Substitutions in a minibinder against a molybdenum cofactor biosynthesis protein

The target was a molybdenum cofactor biosynthesis protein.

Target sequence: MTGLYYEEFEVGQTIEHEKRRTVSESDNQQFCDMTMNQQPLHLDAEFASETQFGERLVNGLYTMSLAVGLSIPDTTDGTIVANLSYDDVSHPNPVFHGDTLRAQTTVLDKRETSDGERGVVTMNVEVFNQDDDLVCEFERTALSLKKEFVDAE

Starting binder: GYYRAKLLERIEALEALRERIADRFYKRAEAGQVSPKSFERFSAKHGRFNQTIAKMEEAYANGDYTYRPR

A model of the two together, with the target as the first chain:
């Protein structure tokens, strides 16, 4: 368990997540198949060769899902009650097979629930490729355990 | 010192994100791509964000370098 309790998040703090991942063809294909996204843009190399991208484009929702996963050891592992929302998702630059992705999280806001037993943490997540291009950005809101109440009794 | 630098880093990170988030939203709003309900929700959230930054800036100006929003 390596996540942060509500009290440990600092507004304005940026956490650069330690783990990175190179996106394989298999990663993109499995995600697309599992989610029934059979767009030729993602899966048909001949089709993709004629687009403005020139190569198969990695599914943007895969990139977003990966970023959440990369963040878990540093933010929410063992300390989250639930994810509440994902907001303002953007894909400013494409992701291709072979790209190595990293993520960072900046804490935007935190507020206790009305009963004070838990806390809501709002975070900005940024995803960069090996060239430091921003490839995905979104807001994530999570309901976090408070250390005070976990240690009670 | 250390605490002064850390508070300043947090303020600068938030200010940079505030500018980028607002710019992206208002460009969409100018293009007619934002409903009145979405505009109201963003305005409320952005207002709280601004208040948080202002409190951190005030703490910095007053030498309260260990200040943390609650």
């Amino acid at each position: 368990m390596t996540g942060l309790y509500y009290e440990e998040f600092e507004v304005g703090q940026t956490i650069e997540h330690e783990k990175r991942r190179t996106v394989s063809e298999s990663d993109n294909q499995q995600f697309c198949d599992m989610t029934m996204n059979q767009q030729p843009l993602h899966l048909d190399a001949e089709f993709a060769s004629e687009t403005q991208f020139g190569e198969r484009l990695v599914n943007g929702l895969y990139t977003m899902s990966l970023a959440v996963g990369l963040s878990i050891p540093d933010t929410t592992d063992g300390t989250i009650v639930a994810n509440l929302s994902y907001d303002d998702v953007s894909h400013p630059n494409p992701v291709f097979h072979g790209d190595t992705l990293r993520a960072q999280t900046t804490v935007l806001d935190k507020r206790e629930t009305s009963d004070g037993e838990r806390g809501v943490v709002t975070m900005n997540v940024e995803v960069f490729n090996q060239d430091d291009d921003l490839v995905c950005e979104f807001e994530r809101t999570a309901l976090s355990l408070k250390k005070e109440f976990v240690d009670a009794e | 010192g250390y605490y002064r630098a850390k508070l300043l880093e947090r303020i600068e990170a938030l200010e940079a994100l505030r500018e980028r988030i607002a710019d992206r939203f208002y460009k969409r709003a100018e293009a007619g791509q934002v409903s009145p309900k979405s505009f109201e929700r963003f305005s409320a959230k952005h207002g709280r964000f601004n208040q948080t930054i202002a409190k951190m800036e005030e703490a910095y100006a007053n030498g309260d370098y260990t200040y943390r929003p609650r």

All structures were computed, and every effect on binding is a judgment from a modelled interface rather than a measurement.

For binding to the target, R20S+K45G+R48I was predicted to be detrimental. In the starting binder, R20 on the first helix had formed salt bridges with target E126 and E137, and K45 on the second helix had paired with target E139. Binder R48 sat near a like charge, target R111. The candidate could not be placed reliably on the target. Losing the salt bridges probably outweighed any relief from repulsion, although the three effects could not be separated.

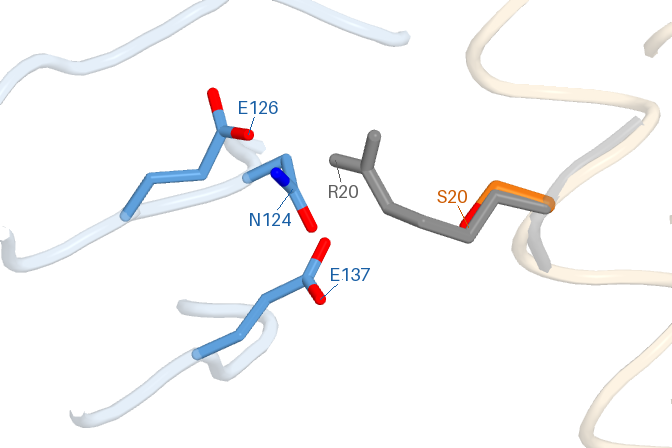
R20S is overlaid on the parent's pose near target N124, E126 and E137, with the old side chain gray, the new one orange and target residues blue. Dashes in these pictures mark polar contacts in a single prediction; only those that persist from model to model count as bonds in the text.

It seemed from the modelling that K45M alone left affinity for the target lower. Methionine has much of lysine's reach but no charge to offer target E139, and the binding mode became uncertain. That suggested length alone was not enough here.

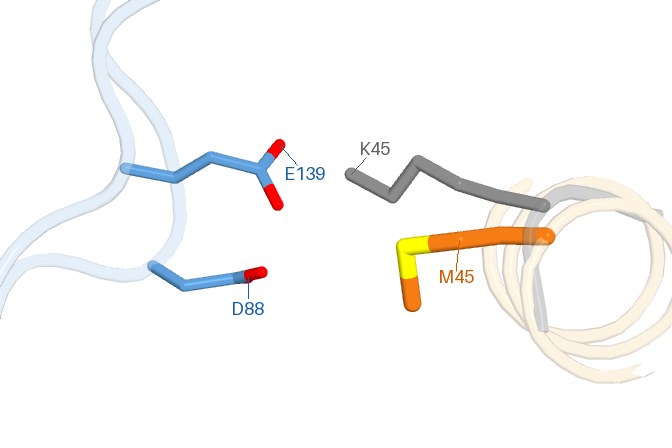
K45M is overlaid on the parent's pose beside target D88 and E139.

M56F in the binder was predicted to give a poorer binder than the parent sequence. M56, on the second helix, had only grazed target V11, yet with phenylalanine no dependable complex emerged. So light a contact did not explain the result, though a rigid ring might have disturbed the binder's own packing.

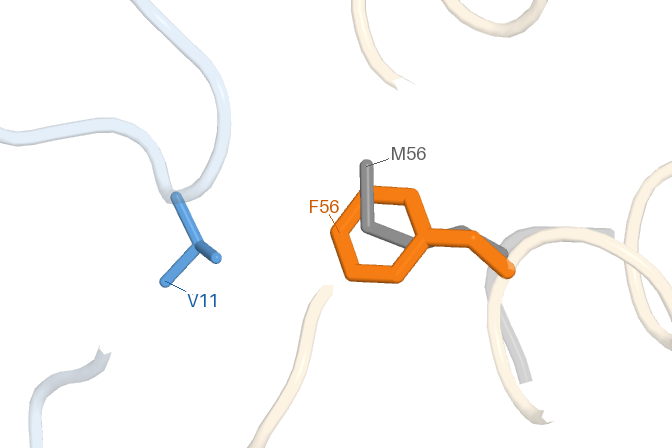
M56F is shown with target V11.

Following L17I, the target was expected to be bound better than by the parent sequence. Leucine on the binder's first helix had rested against target T106 and N124, and isoleucine kept both while also reaching L108. Branching nearer the backbone apparently suited this patch of the target's strands. Elsewhere, binder R24 gained packing against target S90, while binder R10 lost its packing against Q13. The substitution was carried forward.

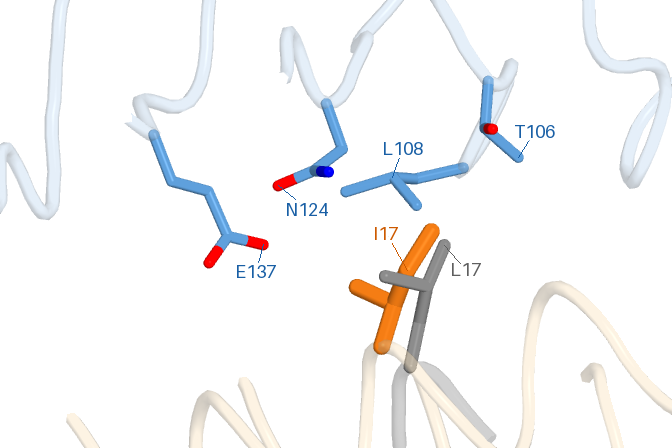
L17I is shown with target T106, L108, N124 and E137.

When binding was assessed for I17Q+R48Q+R68K, the candidate was predicted to bind far less strongly than the parent sequence. It had no well-defined placement. A polar amide had replaced the isoleucine lying on target T106, L108 and N124, which was a plausible cause. However, the binder arginines near target R111 and E10 had changed too, so position 17 could not take the blame alone.

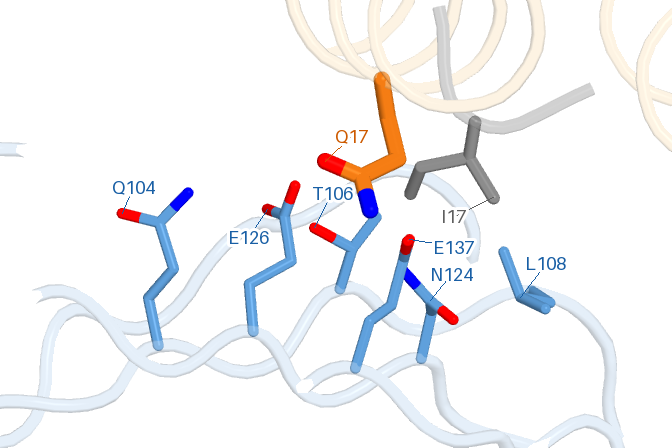
I17Q is shown among target Q104, T106, L108, N124, E126 and E137.

Against the target, the K45Y candidate performed far worse than the parent sequence in the prediction. Tyrosine can donate a hydrogen bond but cannot replace lysine's charge opposite target E139, and the model found no convincing arrangement. As with methionine, the missing salt bridge was the likeliest reason.

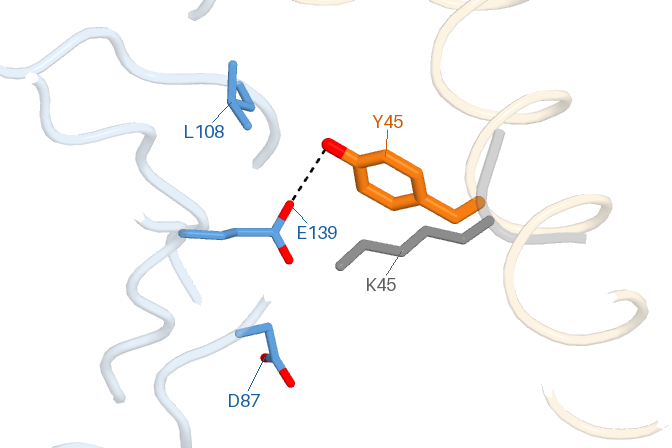
K45Y is shown with target D87, L108 and E139.

For computed binding, R70K was neutral. The binder's C-terminal residue only brushed target Y6 and K110, whether it was arginine or lysine, so there was presumably little to gain or lose. The parent sequence stayed as it was.

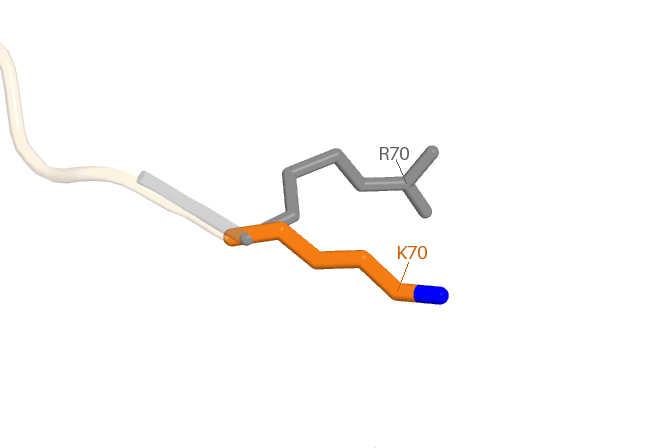
R70K is shown with no target residue near enough to be drawn.

It appeared that R20V left predicted affinity much lower. Valine is short and uncharged, so it could not bridge target E126 and E137 as arginine had, and the complex was no longer modelled with confidence. Tested alone this time, binder position 20 seemed to need a long, positive side chain.

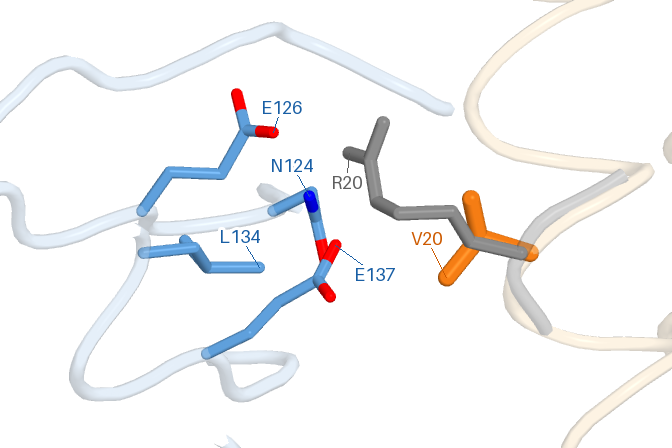
R20V is shown with target N124, E126, L134 and E137.

R68A gave a binder likely on par with the parent sequence, as modelled. R68, in the binder's tail, had lain against target E10 and formed a salt bridge with it, whereas alanine made no lasting contact. That pairing appeared dispensable, perhaps because an exposed salt bridge from a loop gains little over contact with water. The parent sequence kept its arginine.

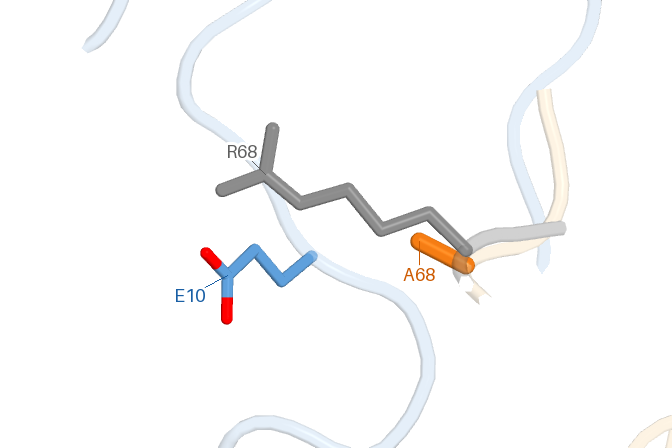
R68A is shown with target E10.

With I17V+R20M+K45M, the target was expected to be bound far worse than by the parent sequence. The candidate shortened the side chain resting on target T106, L108 and N124, removed the charges facing E126, E137 and E139, and yielded no trustworthy pose. Since neutral replacements at binder positions 20 and 45 had each been costly alone, this said little about valine at 17.

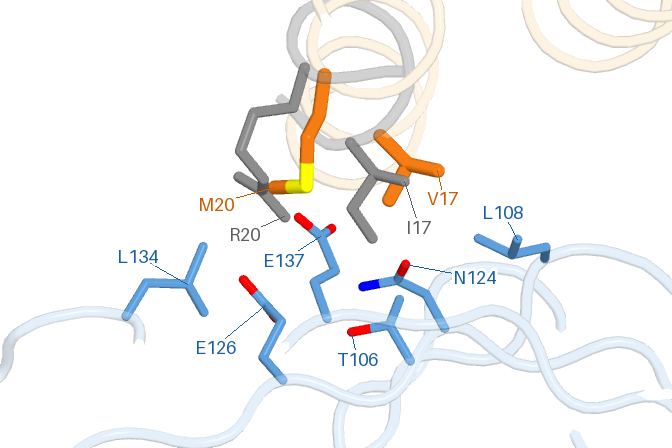
I17V and R20M are overlaid on the parent's pose near target T106, L108, N124, E126, L134 and E137.

Assessed for binding, the R24V candidate was computed to hold the target far less strongly than the parent sequence did. R24, further along the binder's first helix, had been pairing with target D88 and E137 and leaning on S90. With valine the placement became unreliable, probably because a small hydrophobic group could neither reach those carboxylates nor balance their charge.

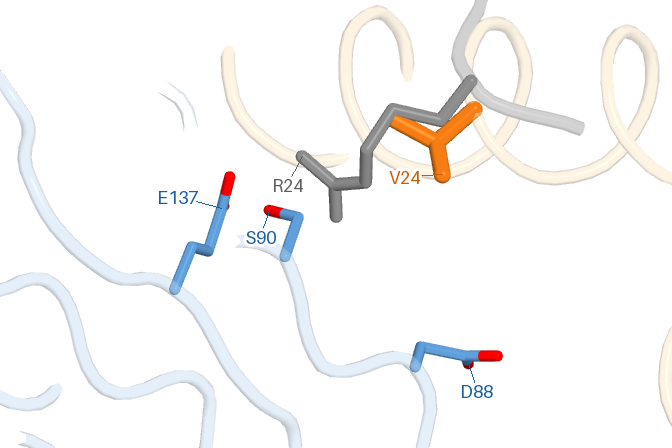
R24V is shown with target D88, S90 and E137.

K45M, now on the parent sequence carrying L17I, performed far worse than that parent in the calculation. The lysine that paired with target E139 was gone, and again no clear binding mode remained. The extra packing at binder position 17 evidently could not compensate.

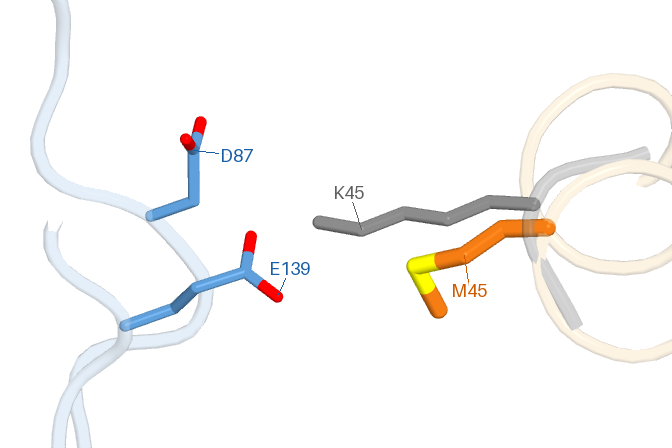
K45M is overlaid on the parent's pose beside target D87 and E139.

For binding to the target, I21K was predicted to be beneficial. Isoleucine on the binder's first helix had hardly reached target D88. Lysine formed salt bridges with D88 and E139 and a hydrogen bond to N124, so its length and charge seemed well matched to this acidic patch. Elsewhere, binder R10 gained a hydrogen bond to the backbone of target V11, and binder R68 stopped packing against E10. I21K joined L17I in the parent sequence.

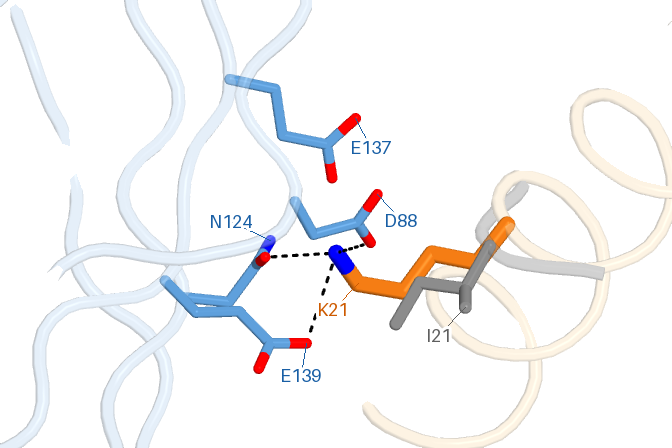
I21K is shown with target D88, N124, E137 and E139.

It seemed that R68L left modelled affinity lower. In this parent, binder R68 had shifted to hydrogen bond with the backbone of target E7 and F9, despite the like charge of K110 nearby. Leucine found no stable contact. Binder P69 also moved from target V11 to E10, and binder R10 traded its hydrogen bond to V11 for packing on Q13. Alanine had been tolerated in an earlier parent, so the cost may have reflected either the arginine's new role or leucine itself.

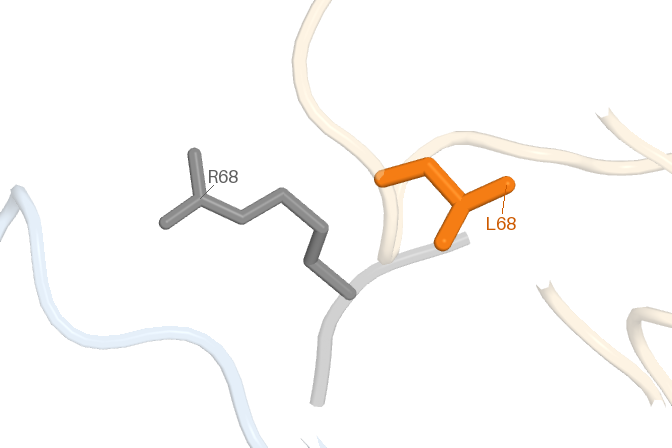
R68L is shown with the old binder laid onto the new pose and no target residue close enough to draw.

A13R in the binder likely made a poorer binder than the parent sequence, according to the model. Alanine on the first helix had only skimmed target G12, T14 and T106. Arginine made hydrogen bonds to T14 and T106 and a salt bridge with E126, and binder R68 regained its packing on target E10. These contacts looked favorable and did not account for the outcome. Confining a large charged group in that space may have cost more than they returned.

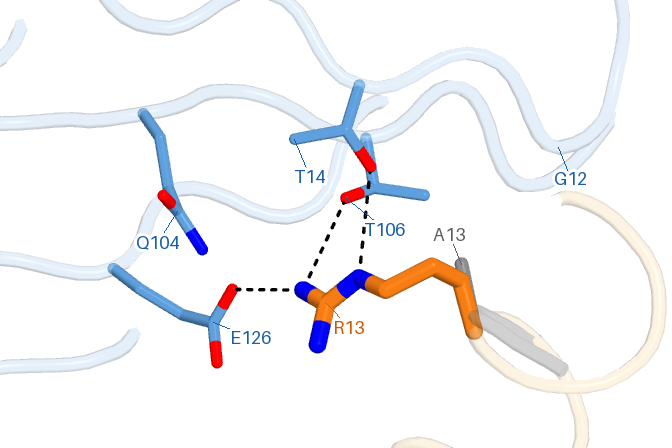
A13R is shown with target G12, T14, Q104, T106 and E126.

After R10T, the target was expected to be bound much worse than by the parent sequence. Binder R10, on the first helix, had lain across target E10 and G12, forming a salt bridge with E10 and a hydrogen bond to the V11 backbone. Threonine kept only the G12 contact. Binder L14 also lost target L108, and binder R68 lost its hydrogen bond to E7, although binder R24 regained D88. Threonine was probably too short to cover this edge of the site.

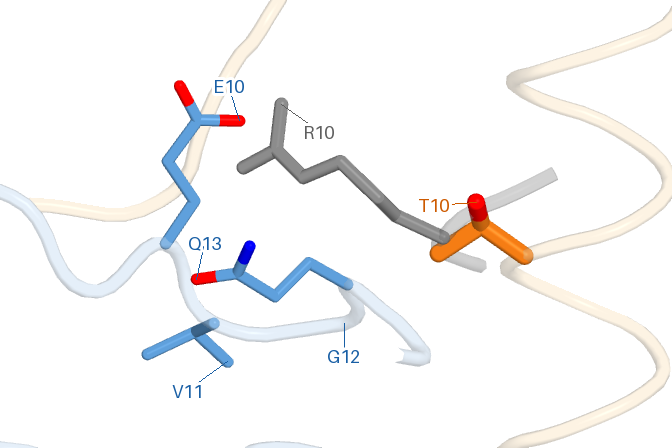
R10T is shown with target E10, V11, G12 and Q13.

When R10Y was assessed, the candidate was predicted to bind more strongly than the parent sequence. Tyrosine gave up the salt bridge and the backbone hydrogen bond, but it hydrogen bonded to target E10 and spread over E10, G12 and Q13. Glycine leaves backbone exposed for a flat ring to lie on, and taken with the threonine result, this suggested that coverage mattered more than charge. Binder R24, M56 and R70 also picked up contacts with target D88, V11 and Y6, respectively, while binder R68 let go of E7 and moved away from K110. R10Y was carried forward.

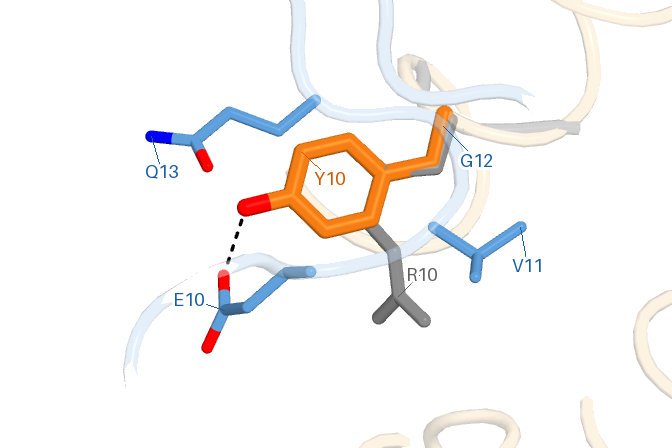
R10Y is shown with target E10, V11, G12 and Q13.

Against the target, the E15Q+A16R+R70Q candidate was computed to perform better than the parent sequence. On the binder's first helix, position 15 had no persistent target contact before or after, while R16 reached target E126, which alanine had not. At the tail, Q70 only grazed target Y6 and K110, and the backbone hydrogen bond to Y6 was lost. The new salt bridge was a plausible source of the gain, as was removing a negative charge from a binder facing an acidic surface, but no substitution was tested alone. All three were kept.

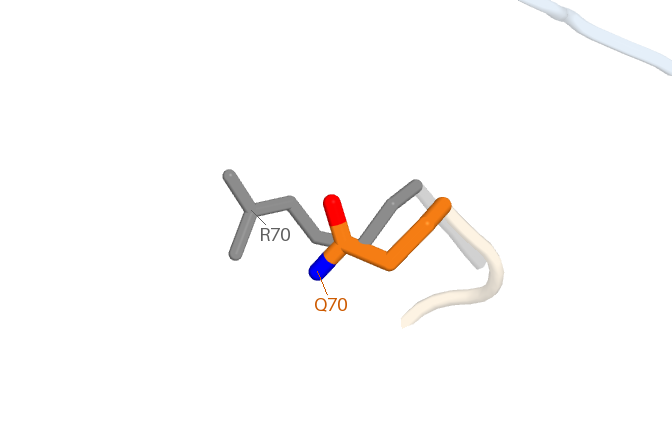
R70Q is shown with no target residue within drawing range.

The best design overall carried R10Y+E15Q+A16R+L17I+I21K+R70Q. It had a confidently modelled interface and was predicted to bind far better than the starting binder.

Final binder: GYYRAKLLEYIEALQRIRERKADRFYKRAEAGQVSPKSFERFSAKHGRFNQTIAKMEEAYANGDYTYRPQ

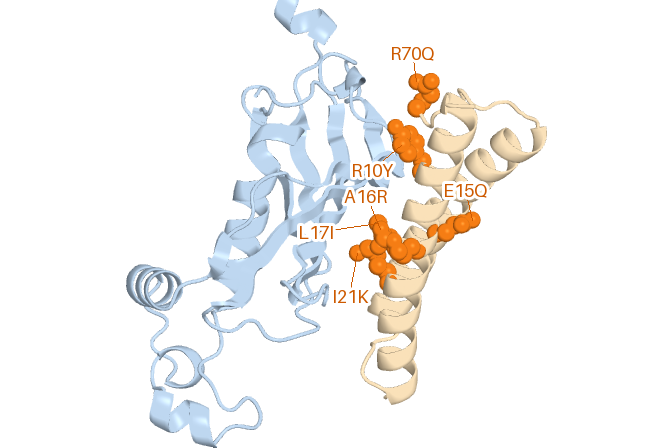
The final complex is shown with the target pale blue, the binder pale orange and the side chains that differ from the start as orange spheres.

Taken together, the predictions favored long, positive side chains facing the target's acidic residues: binder R20 against E126 and E137, K21 against D88 and E139, R24 against E137, and K45 against E139. Binder R16 added a pairing with E126, though its own contribution was not isolated. Beside these charges, the predictions favored hydrophobic packing, with isoleucine at binder position 17 on target T106, L108 and N124, flanked by binder L14 and F49 on L108. At binder position 10 they favored a broad side chain with a polar tip, tyrosine doing best over target E10, G12 and Q13.

The predictions argued against uncharged residues at binder positions 20, 24 and 45, a short side chain at 10, and phenylalanine at 56. Arginine at 13 was also disfavored, so added positive charge did not help everywhere. The binder's tail was more forgiving, tolerating lysine at 70 and, in an early parent, alanine at 68, although leucine at 68 was later disfavored.